The target is a DUF982 domain-containing protein from Mesorhizobium: MRSFSSPVYVRTDRLGLCYGVDHVQKAAEQLRKWSKRGPRWHKAMILCQSALEGDPIDPQIIRKAFQAAAKEADMLFPSD

The starting binder is a nanobody, numbered sequentially along the chain: EVQLVESGGGLVQAGGSLRLSCVASGIGANLKIMAWYRQPPGNERDWVATIRGGRTQYADSVKGRFTVSRDNAKNTLYLQMNSLEPEDTATYYCWDILRDIWGQGTLVTVSS

Backbone model:
Amino acid sequence: MRSFSSPVYVRTDRLGLCYGVDHVQKAAEQLRKWSKRGPRWHKAMILCQSALEGDPIDPQIIRKAFQAAAKEADMLFPSD
Amino acid sequence: EVQLVESGGGLVQAGGSLRLSCVASGIGANLKIMAWYRQPPGNERDWVATIRGGRTQYADSVKGRFTVSRDNAKNTLYLQMNSLEPEDTATYYCWDILRDIWGQGTLVTVSS
Repeated sequence: MRSFSSPVYVRTDRLGLCYGVDHVQKAAEQLRKWSKRGPRWHKAMILCQSALEGDPIDPQIIRKAFQAAAKEADMLFPSD
Repeated sequence: EVQLVESGGGLVQAGGSLRLSCVASGIGANLKIMAWYRQPPGNERDWVATIRGGRTQYADSVKGRFTVSRDNAKNTLYLQMNSLEPEDTATYYCWDILRDIWGQGTLVTVSS
């Protein structure tokens, strides 16, 4: 029950290719790979960790936090 | 409705100490997963510390100087700040992660 309402697309190490992050476990895995760890990264990681340990966190709150962390790290795949 | 109120901020000289409090009130208030953030003047909010259950985590810039603790009986979250530096000057906010609720902030000014 940790699925996002829609994927958040992030950059890969291959130019022009993206990876769809559609649930909390994938989001946590992506966050651990990123070296830019600002305040949005920490918020997203805390929420992911709490949800994975069974706390009842709305996945849409996590999605919003993850998207912000991706933007902060310049990992958000452009949709426009 | 749950509310968070920070207090304990003020002016302190470098090398000094302050203890901030964050009191949670309202029906259903609890302190399960809480964090402290700070916003230096002219900058974005930055993560300071997190407490979840009995586990604590700290930003590298405050490790060894700041300690977060919780008194569940008083619904109060604390941030003990020691060896304060001018770079610690900021408005400090507590955050109820589960409810996504922020307090109003308390200003800490560290002078040389």

All structures and binding changes here are computed predictions, not measurements.

## Candidate 1: D100Y

Does D100Y in the binder weaken its interaction with the target?

Prediction: Yes, it weakens the modelled interaction. D100, in the binder's CDR3 loop, forms a salt bridge with K43 on a target helix. Tyrosine replaces that negative charge with a bulky neutral ring, and the variant cannot be placed reliably on the target. Losing the charge pair is a plausible cause. The starting design remains the incumbent, the best so far.

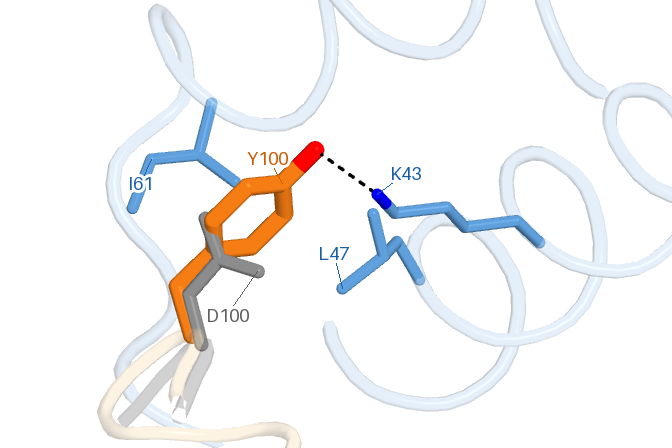
D100Y near target K43, L47 and I61, with the old side chain gray, the new one orange and target residues blue. Here and below, any dashes link polar atoms that lie close in one sampled model; the text follows the consensus of the predictions, so the two can differ.

## Candidate 2: W95F/L98V

Does the W95F/L98V variant enhance binding to the target?

Prediction: Yes, it enhances predicted binding. Both mutations shrink hydrophobic CDR3 side chains. F95 rests against target K43 as the tryptophan does, while V98 only grazes target L47, I57 and I61, where leucine sits firmly against I57. Less bulk may let the loop settle more comfortably, but neither mutation can be credited alone. Both are carried forward.

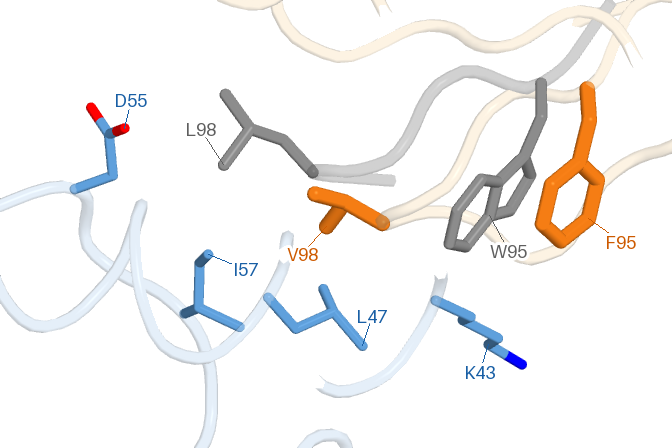
W95F/L98V with target K43, L47, D55 and I57.

## Candidate 3: K32R

Does K32R compromise recognition of the target?

Prediction: No, recognition is expected to improve. Lysine and arginine at this CDR1 position both form a salt bridge with D55 in a target loop. Arginine's broad guanidinium group may meet the carboxylate with better geometry, although the contacts themselves show no difference. K32R joins the incumbent.

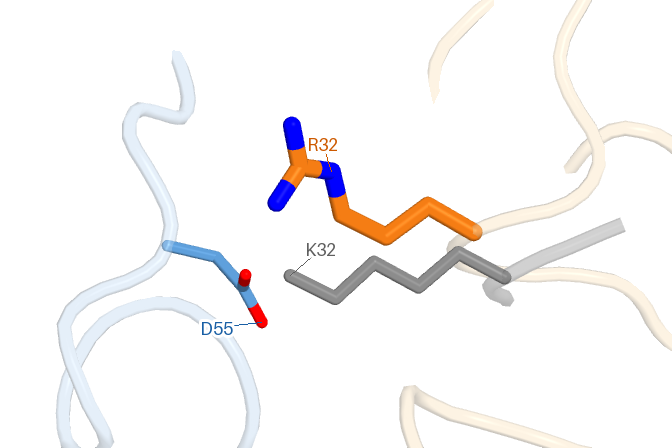
K32R beside target D55.

## Candidate 4: I33Y

Could I33Y boost the binder's affinity for the target?

Prediction: No, it likely reduces binding sharply. I33 in CDR1 lightly brushes target I46, S50, D55 and I57. Tyrosine leans on D55 and hydrogen bonds to it. Elsewhere, binder R52 switches its hydrogen bond from target Q49 to S50, and binder E44 loses its salt bridge with target R40. The large ring seems to disturb the wider interface, and I33 stays.

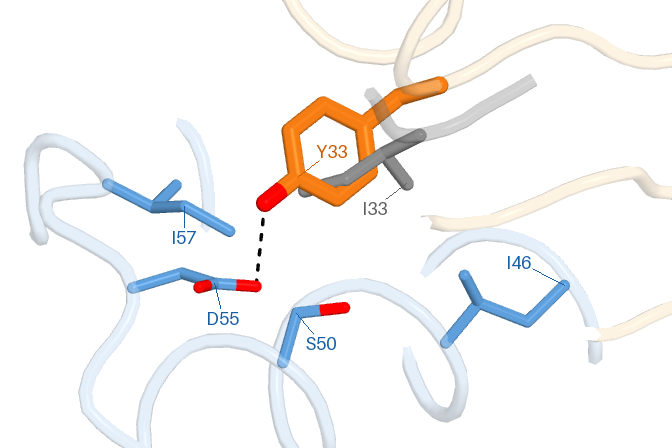
I33Y among target I46, S50, D55 and I57.

## Candidate 5: R55L

Is R55L a help, a hindrance, or neither for binding the target?

Prediction: Neither, really, as computed binding is about the same. R55 in CDR2 makes a salt bridge with target E53, which leucine hardly reaches. This bridge appears dispensable, perhaps because binder R52 also pairs with E53. With nothing gained, the incumbent keeps R55.

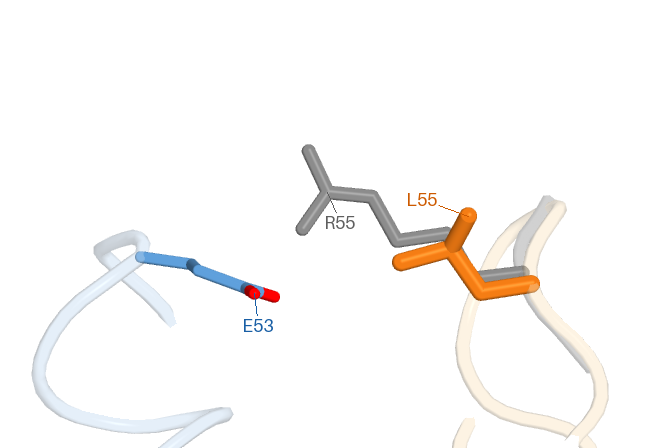
R55L beside target E53.

## Candidate 6: R52L

Does R52L weaken the interaction between binder and target?

Prediction: Yes, it greatly weakens the modelled interaction. R52 in CDR2 lies against target Q49, hydrogen bonds to it and forms a salt bridge with target E53. Leucine can supply neither polar interaction, and no dependable bound arrangement emerges. Of these two CDR2 arginines, R52 appears much the more important, and it is retained.

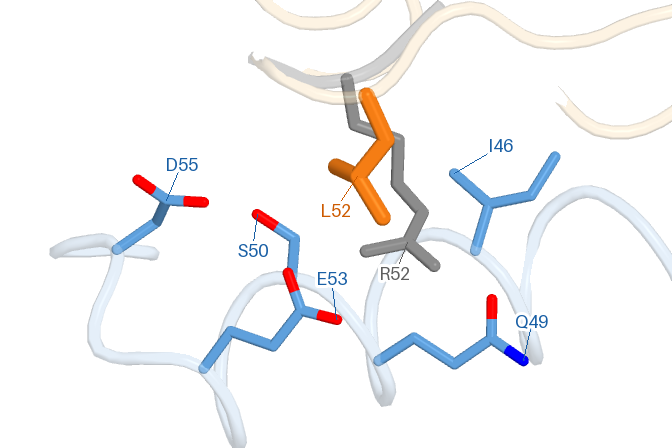
R52L with target I46, Q49, S50, E53 and D55.

## Candidate 7: T50K

Does the T50K variant enhance binding to the target?

Prediction: No, it reduces predicted binding severely. The small T50 in CDR2 sits against the hydrophobic I46 of the target helix. With lysine there, the binder's placement becomes uncertain. A long, charged side chain probably has too little room and is costly to bury against isoleucine. The incumbent stands.

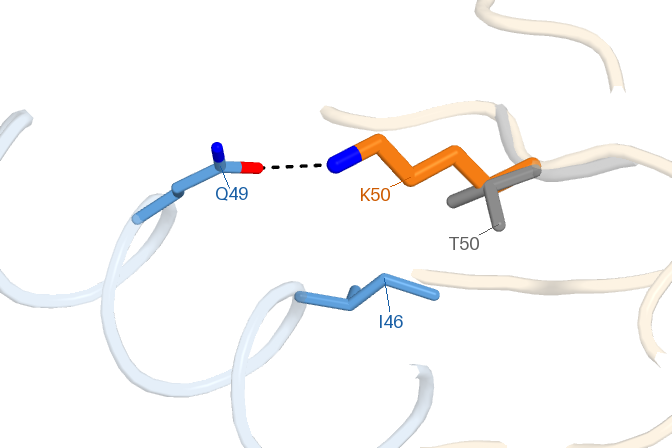
T50K near target I46 and Q49.

## Candidate 8: I97K

Does I97K compromise recognition of the target?

Prediction: Yes, recognition is expected to suffer badly. I97 in CDR3 covers target I46 and L47, a hydrophobic patch on the helix. The lysine variant yields no trustworthy complex, plausibly because its charge would have to shed water against a surface that offers nothing in return. The mutation is dropped.

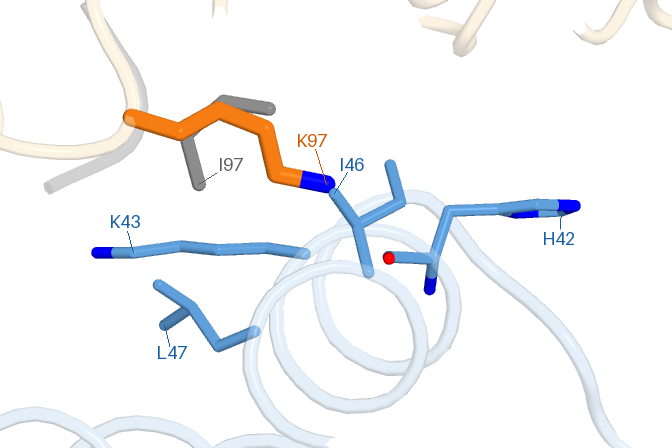
I97K laid onto the incumbent's pose, with target H42, K43, I46 and L47.

## Candidate 9: R32G/T50S

Could R32G/T50S boost the binder's affinity for the target?

Prediction: No, computed binding stays roughly level. Glycine in CDR1 gives up the salt bridge with target D55 and has no lasting contact, while serine in CDR2 touches target I46 more lightly than threonine. Both mutations might be harmless, or one might offset the other; this pair cannot tell us which. The incumbent is unchanged.

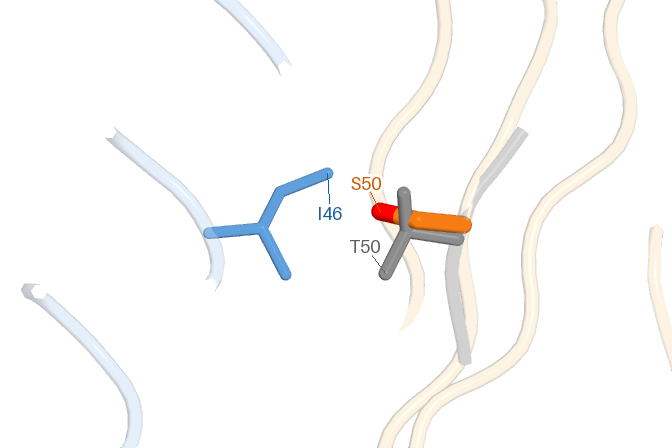
The T50S mutation of this pair beside target I46.

## Candidate 10: D100N

What is the verdict on D100N: a help, a hindrance, or neither?

Prediction: A large hindrance to modelled binding. Asparagine is close to aspartate in shape but neutral, so the CDR3 salt bridge with target K43 becomes a hydrogen bond. Binder R52 also loses its hydrogen bond to target Q49. Together with D100Y, this suggests that the negative charge itself matters. D100 is kept.

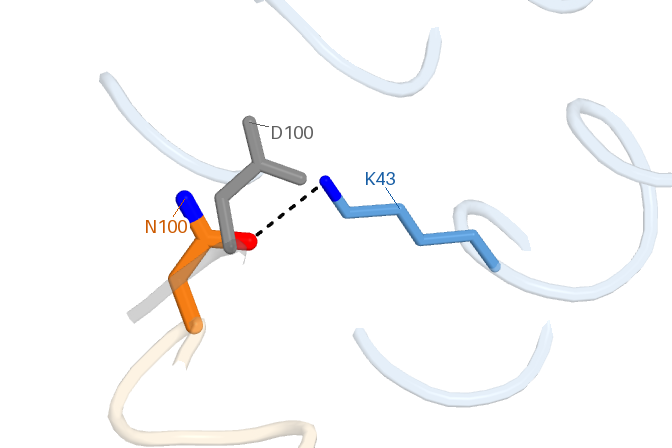
D100N beside target K43.

## Candidate 11: R32N

Does R32N weaken the interaction between binder and target?

Prediction: Yes, the predicted interaction weakens. Shorter and uncharged, asparagine loses the CDR1 salt bridge with target D55 and finds no stable partner. R32 therefore seems useful and stays. The result also hints that T50S may make up for the missing arginine in candidate 9.

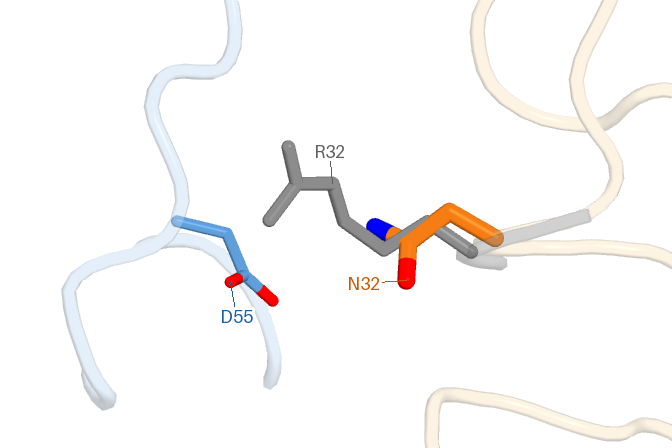
R32N near target D55.

## Candidate 12: I97V

Does the I97V variant enhance binding to the target?

Prediction: Yes, it greatly enhances predicted binding. Valine is one carbon smaller than isoleucine yet still nestles against target I46 and L47. Over in CDR2, binder R55 gains close contact with target E53. Trimming this CDR3 side chain while keeping it hydrophobic, unlike I97K, may let the binder seat more snugly. This candidate becomes the incumbent.

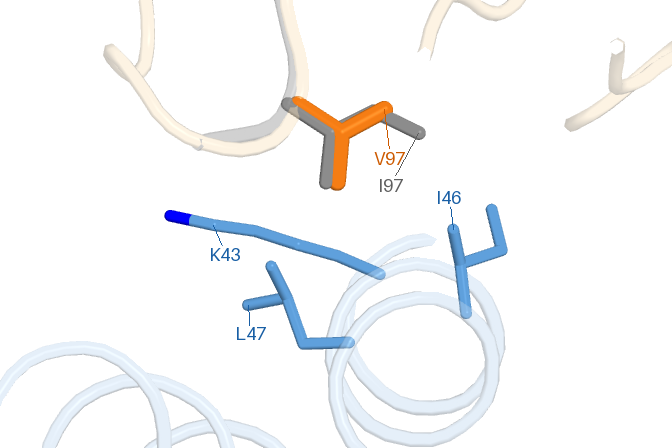
I97V with target K43, I46 and L47.

## Candidate 13: G54R

Does G54R compromise recognition of the target?

Prediction: Yes, modelled recognition is compromised. Neither glycine nor arginine at this CDR2 position makes a persistent contact with the target, so contacts do not explain the loss. Glycine might allow a loop shape that arginine disfavors, but that is conjecture. G54 remains.

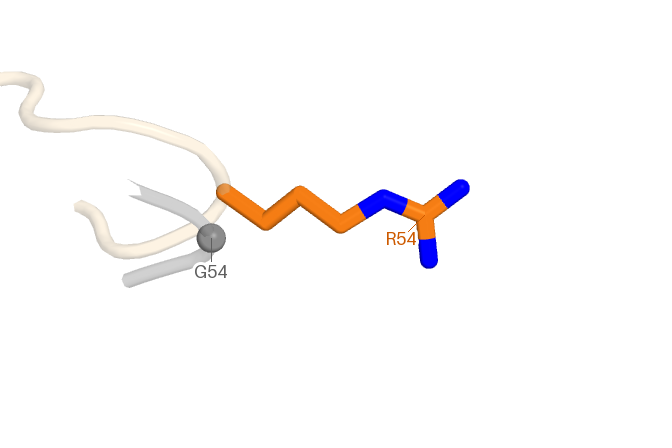
G54R, with no target residue close enough to be drawn.

## Candidate 14: R52P/F95L

Could R52P/F95L boost the binder's affinity for the target?

Prediction: No, it is expected to reduce binding. Proline in CDR2 meets target I46 but forfeits arginine's bonds to Q49 and E53. Leucine in CDR3 only skims target K43, where phenylalanine lies close.

Elsewhere, binder R32 and I33 gain contact with target D55 and I57 respectively, and binder Q57 hydrogen bonds to target Q49, while binder R55 loses its close fit with E53. The gains may soften the damage, which cannot be divided between the two mutations. Neither is kept.

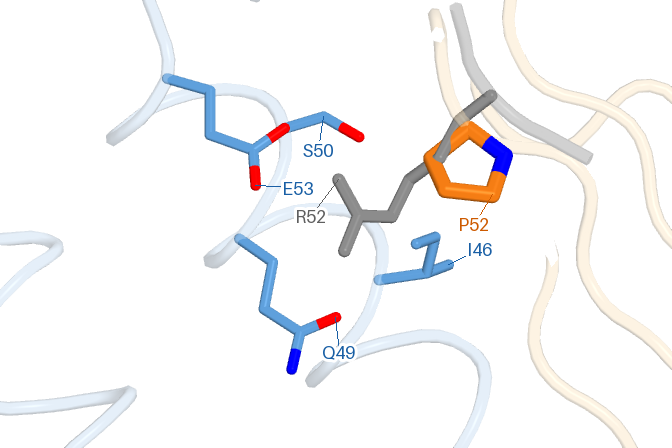
R52P with target I46, Q49, S50 and E53.

## Candidate 15: F95W/D100Y

Is F95W/D100Y a help, a hindrance, or neither for binding the target?

Prediction: A major hindrance to computed binding. Both CDR3 positions engage target K43 in the incumbent, F95 through its ring and D100 through its charge. With both enlarged and the charge gone, no convincing binding mode is found. This agrees with the earlier losses at position 100, though the tryptophan may contribute too. The incumbent holds.

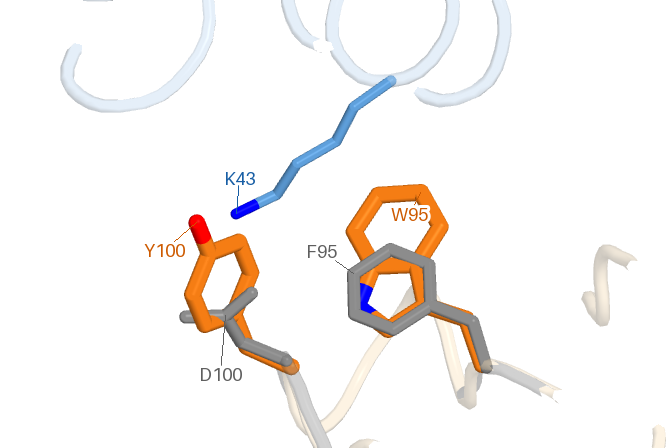
F95W/D100Y laid onto the incumbent's pose, beside target K43.

## Candidate 16: T50R

Does T50R weaken the interaction between binder and target?

Prediction: Yes, it weakens the modelled interaction greatly. Arginine keeps the CDR2 contact with target I46 and adds a hydrogen bond to Q49. Binder R52 gains contact with target S50, and binder E44 no longer sits near the like-charged target E72, but binder R55 loses its close fit with target E53. These mostly favorable changes do not account for the drop. As with lysine, a long, charged residue probably fits poorly here, and it is discarded.

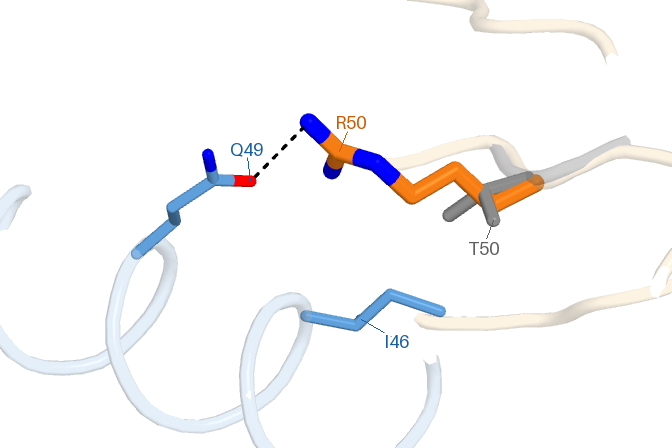
T50R near target I46 and Q49.

## Candidate 17: T50S

Does the T50S variant enhance binding to the target?

Prediction: Yes, it enhances predicted binding. Serine lacks threonine's methyl group but still rests on target I46. In CDR1, R32 now lies snugly against target D55, and I33 against target S50 and D55. The smaller CDR2 residue may let that neighboring loop draw closer. This supports the idea of offsetting effects in candidate 9, although the binder now also carries V97. T50S is carried forward.

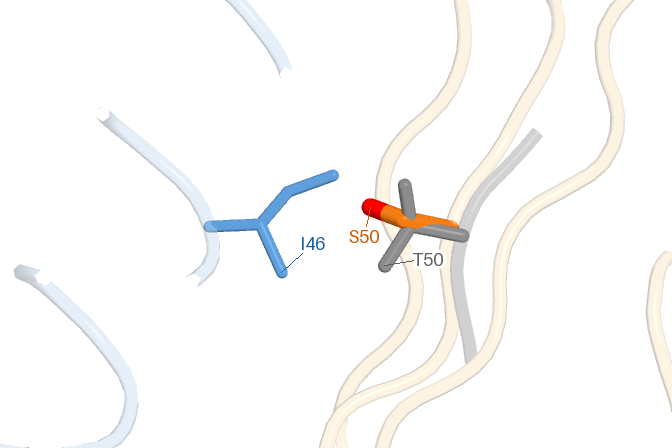
T50S beside target I46.

## Candidate 18: S50I/R55H

Does S50I/R55H compromise recognition of the target?

Prediction: Yes, recognition is expected to be severely compromised. In the incumbent's CDR2, S50 touches target I46, and R55 lies along target E53 in a salt bridge. The double variant has no well-defined position on the target. Since R55L is tolerated and other large residues at position 50 fare badly, isoleucine is the likelier cause, but it is not tested alone. Both mutations are rejected.

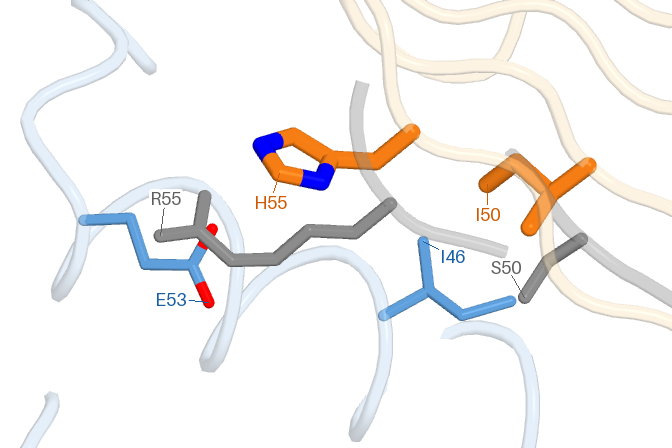
S50I/R55H with target I46 and E53.

## The final design and the target's preferences

The best design overall is candidate 17: EVQLVESGGGLVQAGGSLRLSCVASGIGANLRIMAWYRQPPGNERDWVASIRGGRTQYADSVKGRFTVSRDNAKNTLYLQMNSLEPEDTATYYCFDVVRDIWGQGTLVTVSS

It carries K32R/T50S/W95F/I97V/L98V, has a confidently modelled interface and is predicted to bind far better than the start.

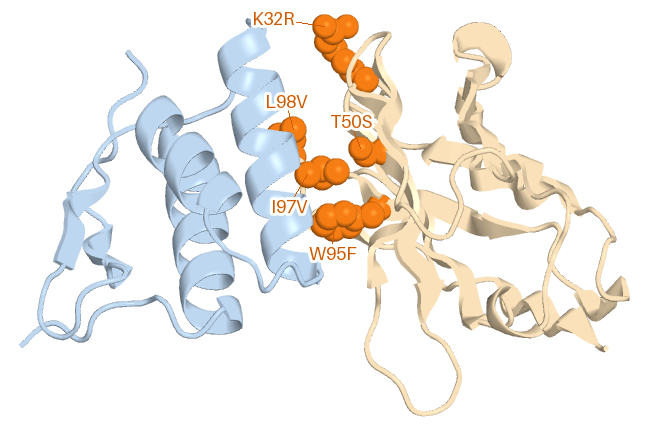
The whole final complex, with the target pale blue, the binder pale orange and side chains that differ from the start as orange spheres.

The predictions favor compact side chains against the target's hydrophobic I46 and L47, with serine at binder position 50 and valine at 97. F95 against target K43 and V98 against target I57 are favored as a pair. In the framework, Y37 contacts target P39 and hydrogen bonds to the backbone of P39 and K43, while W47 meets target H42, though neither binder residue is varied.

Around this center, the predictions favor complementary charges: binder D100 for target K43, R32 for target D55, and R52 for target E53, with a hydrogen bond to Q49 as well. Binder R55 also pairs with E53 but appears more replaceable.

They disfavor long or charged residues at binder position 50, lysine at 97, a large ring at 33, arginine at 54, and the loss of charge at 52 or 100. On this target, a slightly smaller side chain that preserves its contact tends to do more for predicted binding than a larger one that adds a hydrogen bond.